# Tuning a nanobody against RelE, mutant by mutant

A phenylalanine sits on a helix of RelE, an addiction module toxin from the Terrabacteria group, with leucines and charged side chains for neighbors. This patch and the adjoining strand form the site for our nanobody. All structures and binding effects here are computed estimates that would take experiments to confirm.

Target sequence: MPEFQLVPSKRFEDDFRELPKKIQSQVLKALDRIKTDPYHGQKLRGVKIGQYRYRVGDYRIRYDIERLAIYLHVVRHRSEVYRK

Starting nanobody: QLQLVESGGGLVQPGGSLRLSCAASGFTLVLYPMAWVRQPHGKGLEYIATIDINPDNKWYSDSVKGRFTISRDNAKNTLYLQMNSLKPEDTAMYYCAKTKTTGGSLSQILYKGQGTQVTVSS

Computed backbone of the complex, before any changes:
Amino acid sequence: MPEFQLVPSKRFEDDFRELPKKIQSQVLKALDRIKTDPYHGQKLRGVKIGQYRYRVGDYRIRYDIERLAIYLHVVRHRSEVYRK
Amino acid sequence: QLQLVESGGGLVQPGGSLRLSCAASGFTLVLYPMAWVRQPHGKGLEYIATIDINPDNKWYSDSVKGRFTISRDNAKNTLYLQMNSLKPEDTAMYYCAKTKTTGGSLSQILYKGQGTQVTVSS
Repeated sequence: MPEFQLVPSKRFEDDFRELPKKIQSQVLKALDRIKTDPYHGQKLRGVKIGQYRYRVGDYRIRYDIERLAIYLHVVRHRSEVYRK
Repeated sequence: QLQLVESGGGLVQPGGSLRLSCAASGFTLVLYPMAWVRQPHGKGLEYIATIDINPDNKWYSDSVKGRFTISRDNAKNTLYLQMNSLKPEDTAMYYCAKTKTTGGSLSQILYKGQGTQVTVSS
């Protein structure tokens, strides 16, 4: 049975490391669920990158699915805007 | 540059305890499946414990189940192996490894550290 593989970006890893410890724990459990069924995430319209969104409390994981790879792009607070 | 550095090995009497540490650099350890493997002198590698990205998904070989505990600490980017009730048969070089898959079924090791020696002797 084919297995999906999580492919975290460097940006995702940096985002993850900056999360509060409690949120990090919740994100790890969410990643397990995403790996098991990546299509359960909300598919967003009108975007080319990070077409899937998975809710973790006030945070959002953005990812894409290509064949059996799940590309994790960012994990950000829902209120967050662009930053330099 | 990925690096795994094991420590905490040493000489211990039967029935004793040791805690092994594996410091990771170059990647965020908790985002990847990890394993402890060991190699007794003159023998092949033996997988002894794994932990998945979901830390509730752990696997132990029958030879260590009930005695060893795998864990990790994201803040320190470190993997641990708590070894209790040590036996002479546990004497080996112990390595931490970044692996491709977990869940009680072992798969390809992607990276392995240089190891730390554990010797259990009277």

Numbering runs sequentially along each chain, with no antibody scheme. Every mutation is in the binder, and each mutant is compared with the reference, the best design so far.

## 1. Does N57S weaken or strengthen the grip?

Prediction: neither, the grip is essentially unchanged. Binder Asn57 only grazes target Asp32, and the shorter serine finds no lasting contact, so little seems to be at stake. The starting design remains the reference.

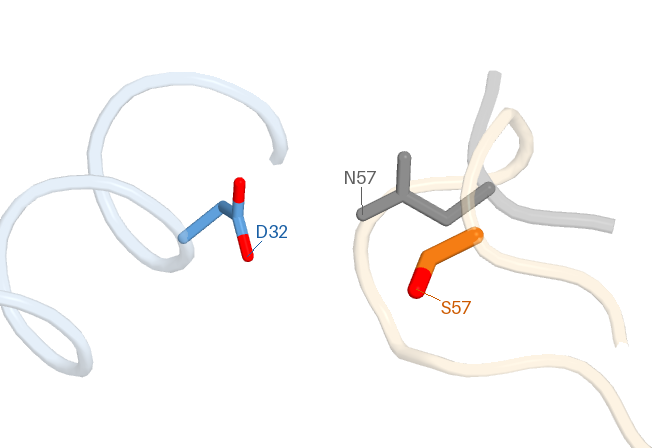
N57S near target Asp32, with the old side chain in gray, the new one in orange and the target in blue. Each close-up shows one of several predicted models, with close polar atoms joined by dashes; the description keeps to bonds found in a majority of the models.

## 2. What is the expected effect of V30Y/L31F?

Prediction: diminished binding. Binder Tyr30 keeps valine's contacts with target Phe16 and Leu28. Binder Leu31 rests against target Phe12, Glu13 and Phe16, and phenylalanine additionally reaches the target's Pro8, Leu28 and Leu31.

Binder Lys100 gains a backbone hydrogen bond to target Gln5, but target Glu13 loses its backbone hydrogen bond with binder Thr28 and its bond with binder Tyr32. The larger rings may displace the loop, though neither can be blamed individually.

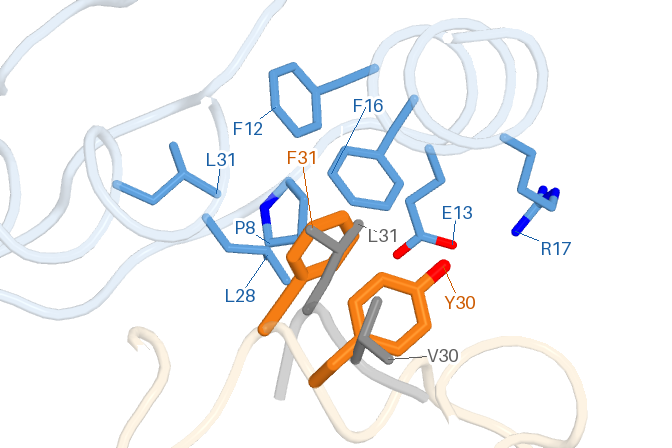
V30Y/L31F with target residues including Phe12, Glu13, Phe16 and Leu28.

## 3. What's the binding verdict on Y32F?

Prediction: indifferent, no real change. Removing the hydroxyl of binder Tyr32 costs a hydrogen bond to target Glu13, while the ring stays against target Pro8. That bond appears dispensable, but with nothing gained, the reference keeps tyrosine.

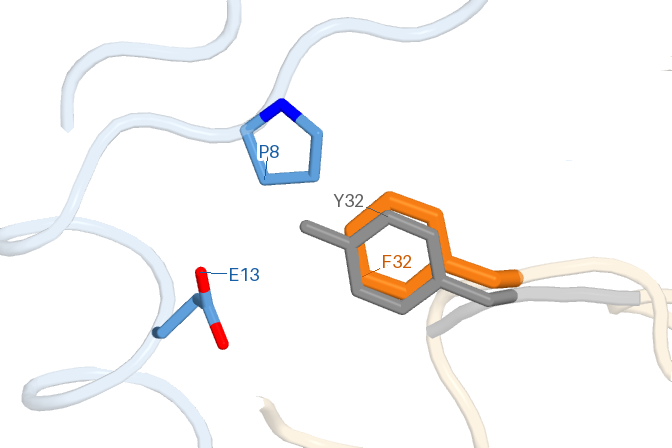
Y32F beside target Pro8 and Glu13.

## 4. Does L31H/Y32H damage the interface?

Prediction: yes, binding likely suffers badly. The binder's Leu31 and Tyr32 normally cover target Pro8, Phe12, Glu13 and Phe16, but this mutant cannot be placed reliably on the target. Polar histidines plausibly suit that largely greasy surface poorly.

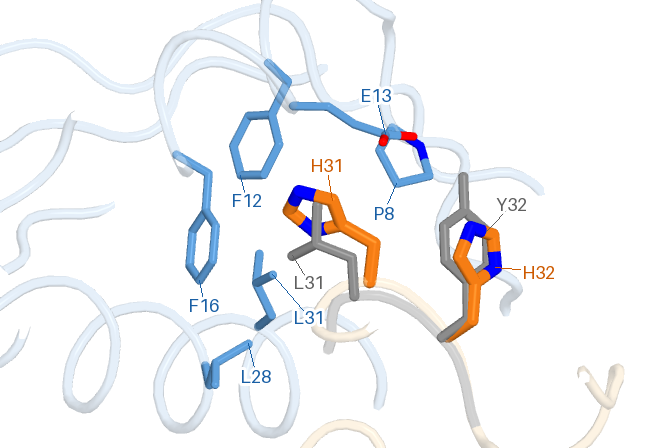
L31H/Y32H laid onto the reference pose, near target Pro8, Phe12, Glu13 and Phe16.

## 5. Does Y32V loosen or tighten the grip?

Prediction: it loosens it. Valine keeps neither tyrosine's contact with target Pro8 nor its hydrogen bond to target Glu13, and a new salt bridge from binder Asp56 to target Lys29 does not compensate. Since phenylalanine is tolerated here, the ring is probably what matters.

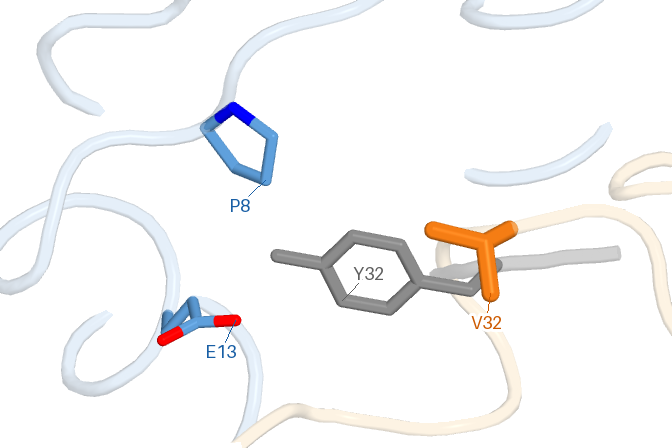
Y32V beside target Pro8 and Glu13.

## 6. How is P55D expected to affect binding?

Prediction: it enhances binding. Neither proline nor aspartate makes steady contact with the target, but elsewhere binder Thr102 gains a backbone hydrogen bond to target Glu3. Replacing a rigid proline may let the binder settle differently. P55D joins the reference.

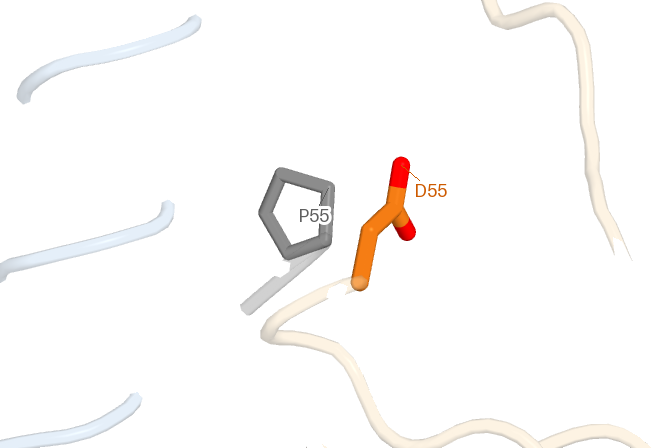
P55D, with no target residue near enough to draw.

## 7. What's the verdict on V30I?

Prediction: unfavorable, weaker binding. Isoleucine touches target Phe16 and Leu28 just as valine does, while the backbone bond between binder Thr102 and target Glu3 disappears. The extra carbon finds no new partner and may nudge the binder out of position.

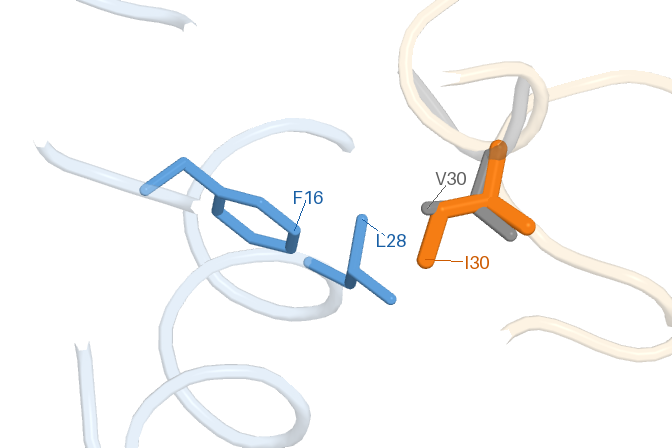
V30I against target Phe16 and Leu28.

## 8. Does K100N harm the interface?

Prediction: yes, binding likely suffers. Both side chains lie against target Gln5, but binder Leu31 loses touch with target Pro8, and binder Thr102 loses its backbone bond to target Glu3. Lysine's length or charge may help hold this arrangement together.

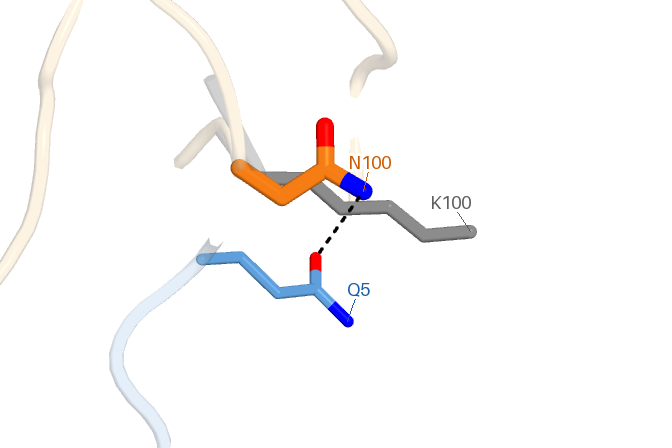
K100N beside target Gln5.

## 9. Does L31H weaken or strengthen the grip?

Prediction: it weakens it greatly. Binder Leu31 nestles among target Pro8, Phe12, Glu13 and Phe16, whereas histidine leaves no trustworthy binding pose. This mutation alone could account for mutant 4's result, probably because burying a polar ring among phenylalanines is costly.

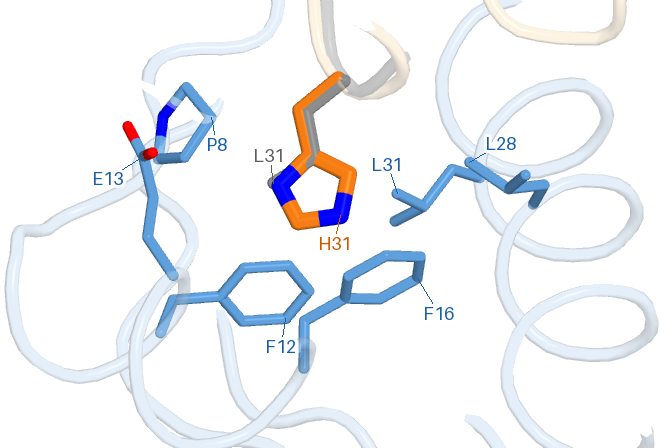
L31H laid onto the reference pose, near target Pro8, Phe12, Glu13 and Phe16.

## 10. What effect should we expect from L110D?

Prediction: enhanced binding. Leucine and aspartate each just brush target Gln5, so the contacts do not explain the gain. L110D is carried forward alongside P55D.

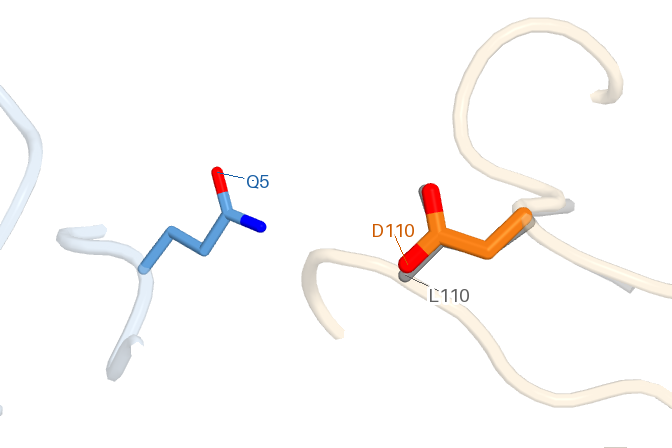
L110D near target Gln5.

## 11. What's the binding verdict on L31V?

Prediction: unfavorable, much weaker binding. Valine retains target Glu13 and Phe16 but falls short of Pro8 and Phe12, which leucine reaches. Neighboring contacts shift too, with binder Thr28 losing a hydrogen bond to target Glu13. Being hydrophobic is apparently not enough here without the reach.

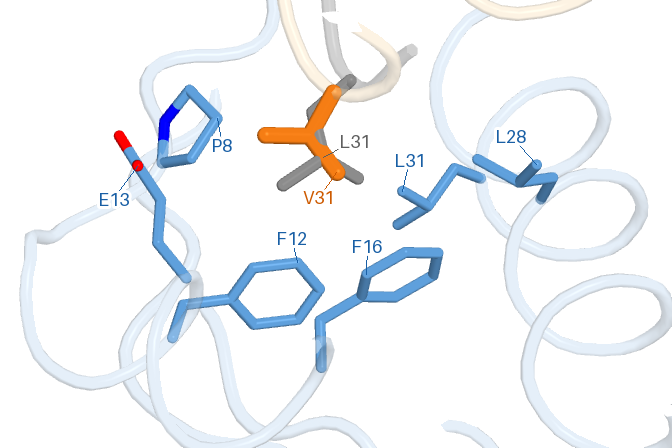
L31V among target residues including Pro8, Phe12, Glu13 and Phe16.

## 12. Does I53E damage the interface?

Prediction: yes, binding likely suffers severely. Binder Ile53 leans on the target's Leu6, Leu31 and Asp32, and with glutamate no dependable pose emerges. A likely reason is that a negative charge would sit against leucines and beside another acid.

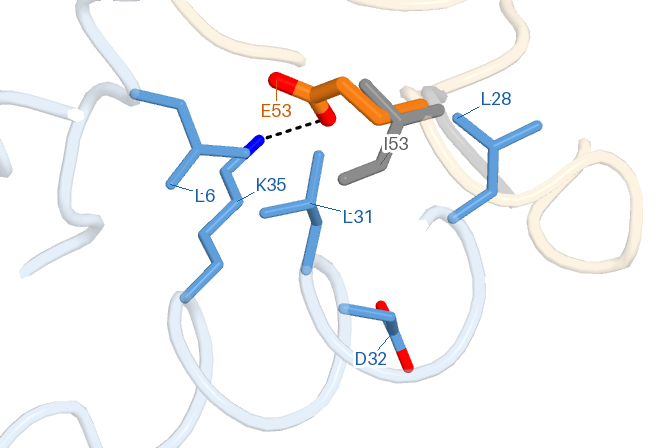
I53E with target Leu6, Leu28, Leu31, Asp32 and Lys35.

## 13. Does T28V/G104R loosen or tighten the grip?

Prediction: it tightens it. Binder Val28 trades threonine's side-chain hydrogen bonds to target Glu13 and Arg17 for packing against them, keeping the backbone bond to Glu13 and the contact with target Phe16. Binder Arg104, like the glycine before it, has no stable partner, although nearby binder Thr102 gains packing against target Glu3.

This mutant alone cannot tell us which mutation helps. Both enter the reference.

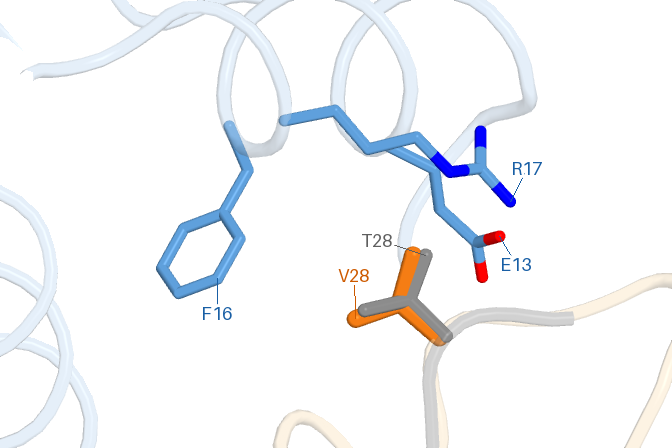
T28V beside target Glu13, Phe16 and Arg17.

## 14. What is the expected effect of V28T?

Prediction: essentially none. Restoring threonine brings back the hydrogen bonds to target Glu13 and Arg17 in place of valine's packing, while binder Leu31 slips off target Pro8. The two residues seem interchangeable, which points to G104R as the likelier source of the previous gain, perhaps acting indirectly. The reference keeps valine.

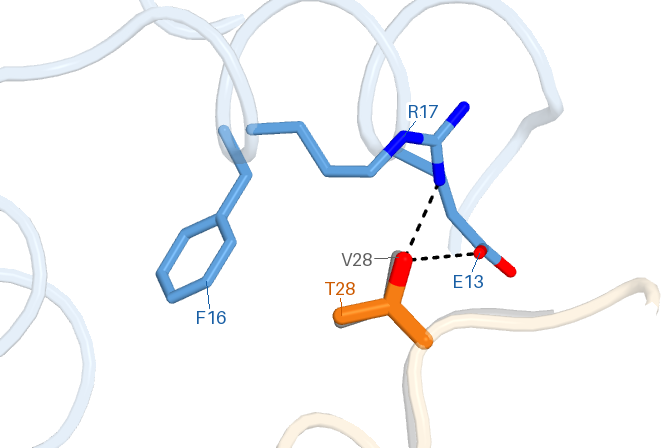
V28T beside target Glu13, Phe16 and Arg17.

## 15. What's the verdict on V28R/T102K?

Prediction: unfavorable, weaker binding. Binder Arg28 loses valine's contact with target Phe16 and brings a positive charge close to target Arg17. Binder Lys102 still touches target Glu3 but, despite their opposite charges, lacks threonine's hydrogen bonds to it. Either change could be responsible.

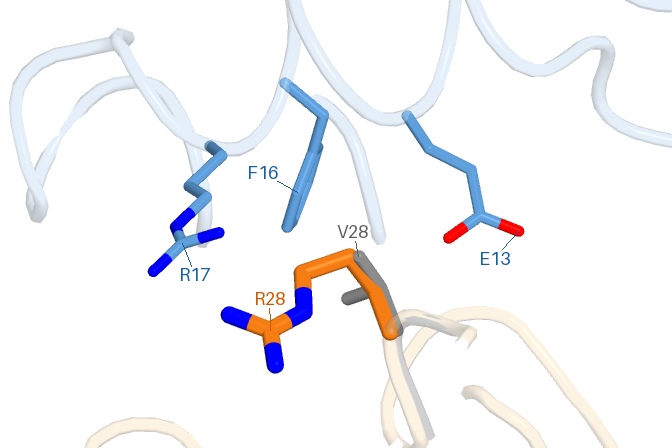
V28R beside target Glu13, Phe16 and Arg17.

## 16. Does F27M harm the interface?

Prediction: no, binding likely holds. Phenylalanine and methionine both only skim target Glu13 and Arg17. Binder Asn54 loses its hydrogen bond and packing with target Asp32 at no evident cost. The reference is unchanged.

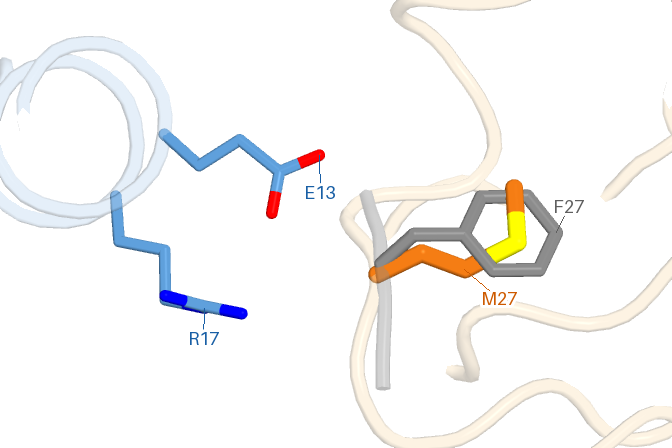
F27M near target Glu13 and Arg17.

## 17. Does V28H/T101D weaken or strengthen the grip?

Prediction: it weakens it sharply. Binder His28 gains a hydrogen bond to target Arg17 but leaves target Phe16. Binder Asp101 gives up threonine's packing against target Glu3 and Gln5 and puts its negative charge near that glutamate, while binder Lys100 and Thr102 also lose packing. Repulsion and lost contact may both contribute, but neither mutation is tested alone.

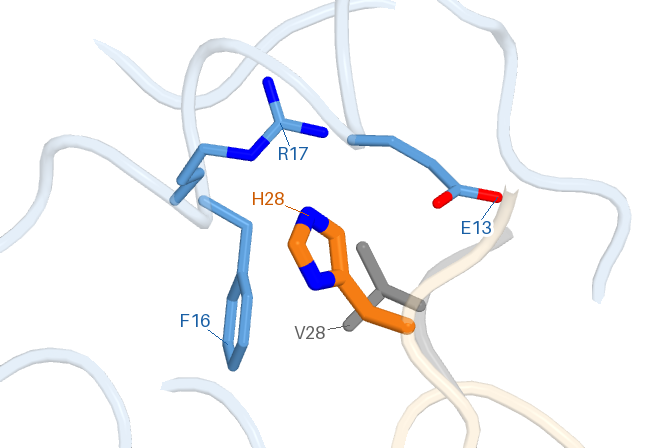
V28H beside target Glu13, Phe16 and Arg17.

## What this target wants from a binder

The best design is mutant 13, carrying T28V/P55D/G104R/L110D. It is predicted to bind far better than the start, with a confidently modelled interface.

Final sequence: QLQLVESGGGLVQPGGSLRLSCAASGFVLVLYPMAWVRQPHGKGLEYIATIDINDDNKWYSDSVKGRFTISRDNAKNTLYLQMNSLKPEDTAMYYCAKTKTTGRSLSQIDYKGQGTQVTVSS

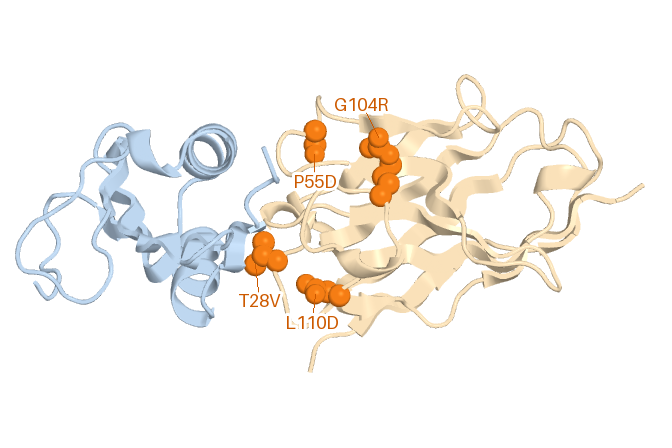
The final complex, with the target in pale blue, the binder in pale orange and the mutated side chains as orange spheres.

The predictions favor a closely fitted hydrophobic center: binder Leu31 against target Pro8, Phe12 and Phe16, binder Val30 against target Phe16 and Leu28, and binder Ile53 against the target's Leu31. Binder position 32 does best with a tyrosine or phenylalanine ring on target Pro8. Binder position 28 accepts valine or threonine, both of which touch target Phe16.

Along target Glu3 and Gln5, the predictions favor keeping binder Lys100, Thr101 and Thr102. The gains appear to come from the binder's periphery, through Asp55, Asp110 and probably Arg104, none of which makes a firm contact.

The changes predicted to hurt are histidine or a shorter side chain at binder position 31, an acid at 53 and extra bulk at 30. Like charges beside target Arg17 or Glu3 also look best avoided, although that evidence comes only from double mutants.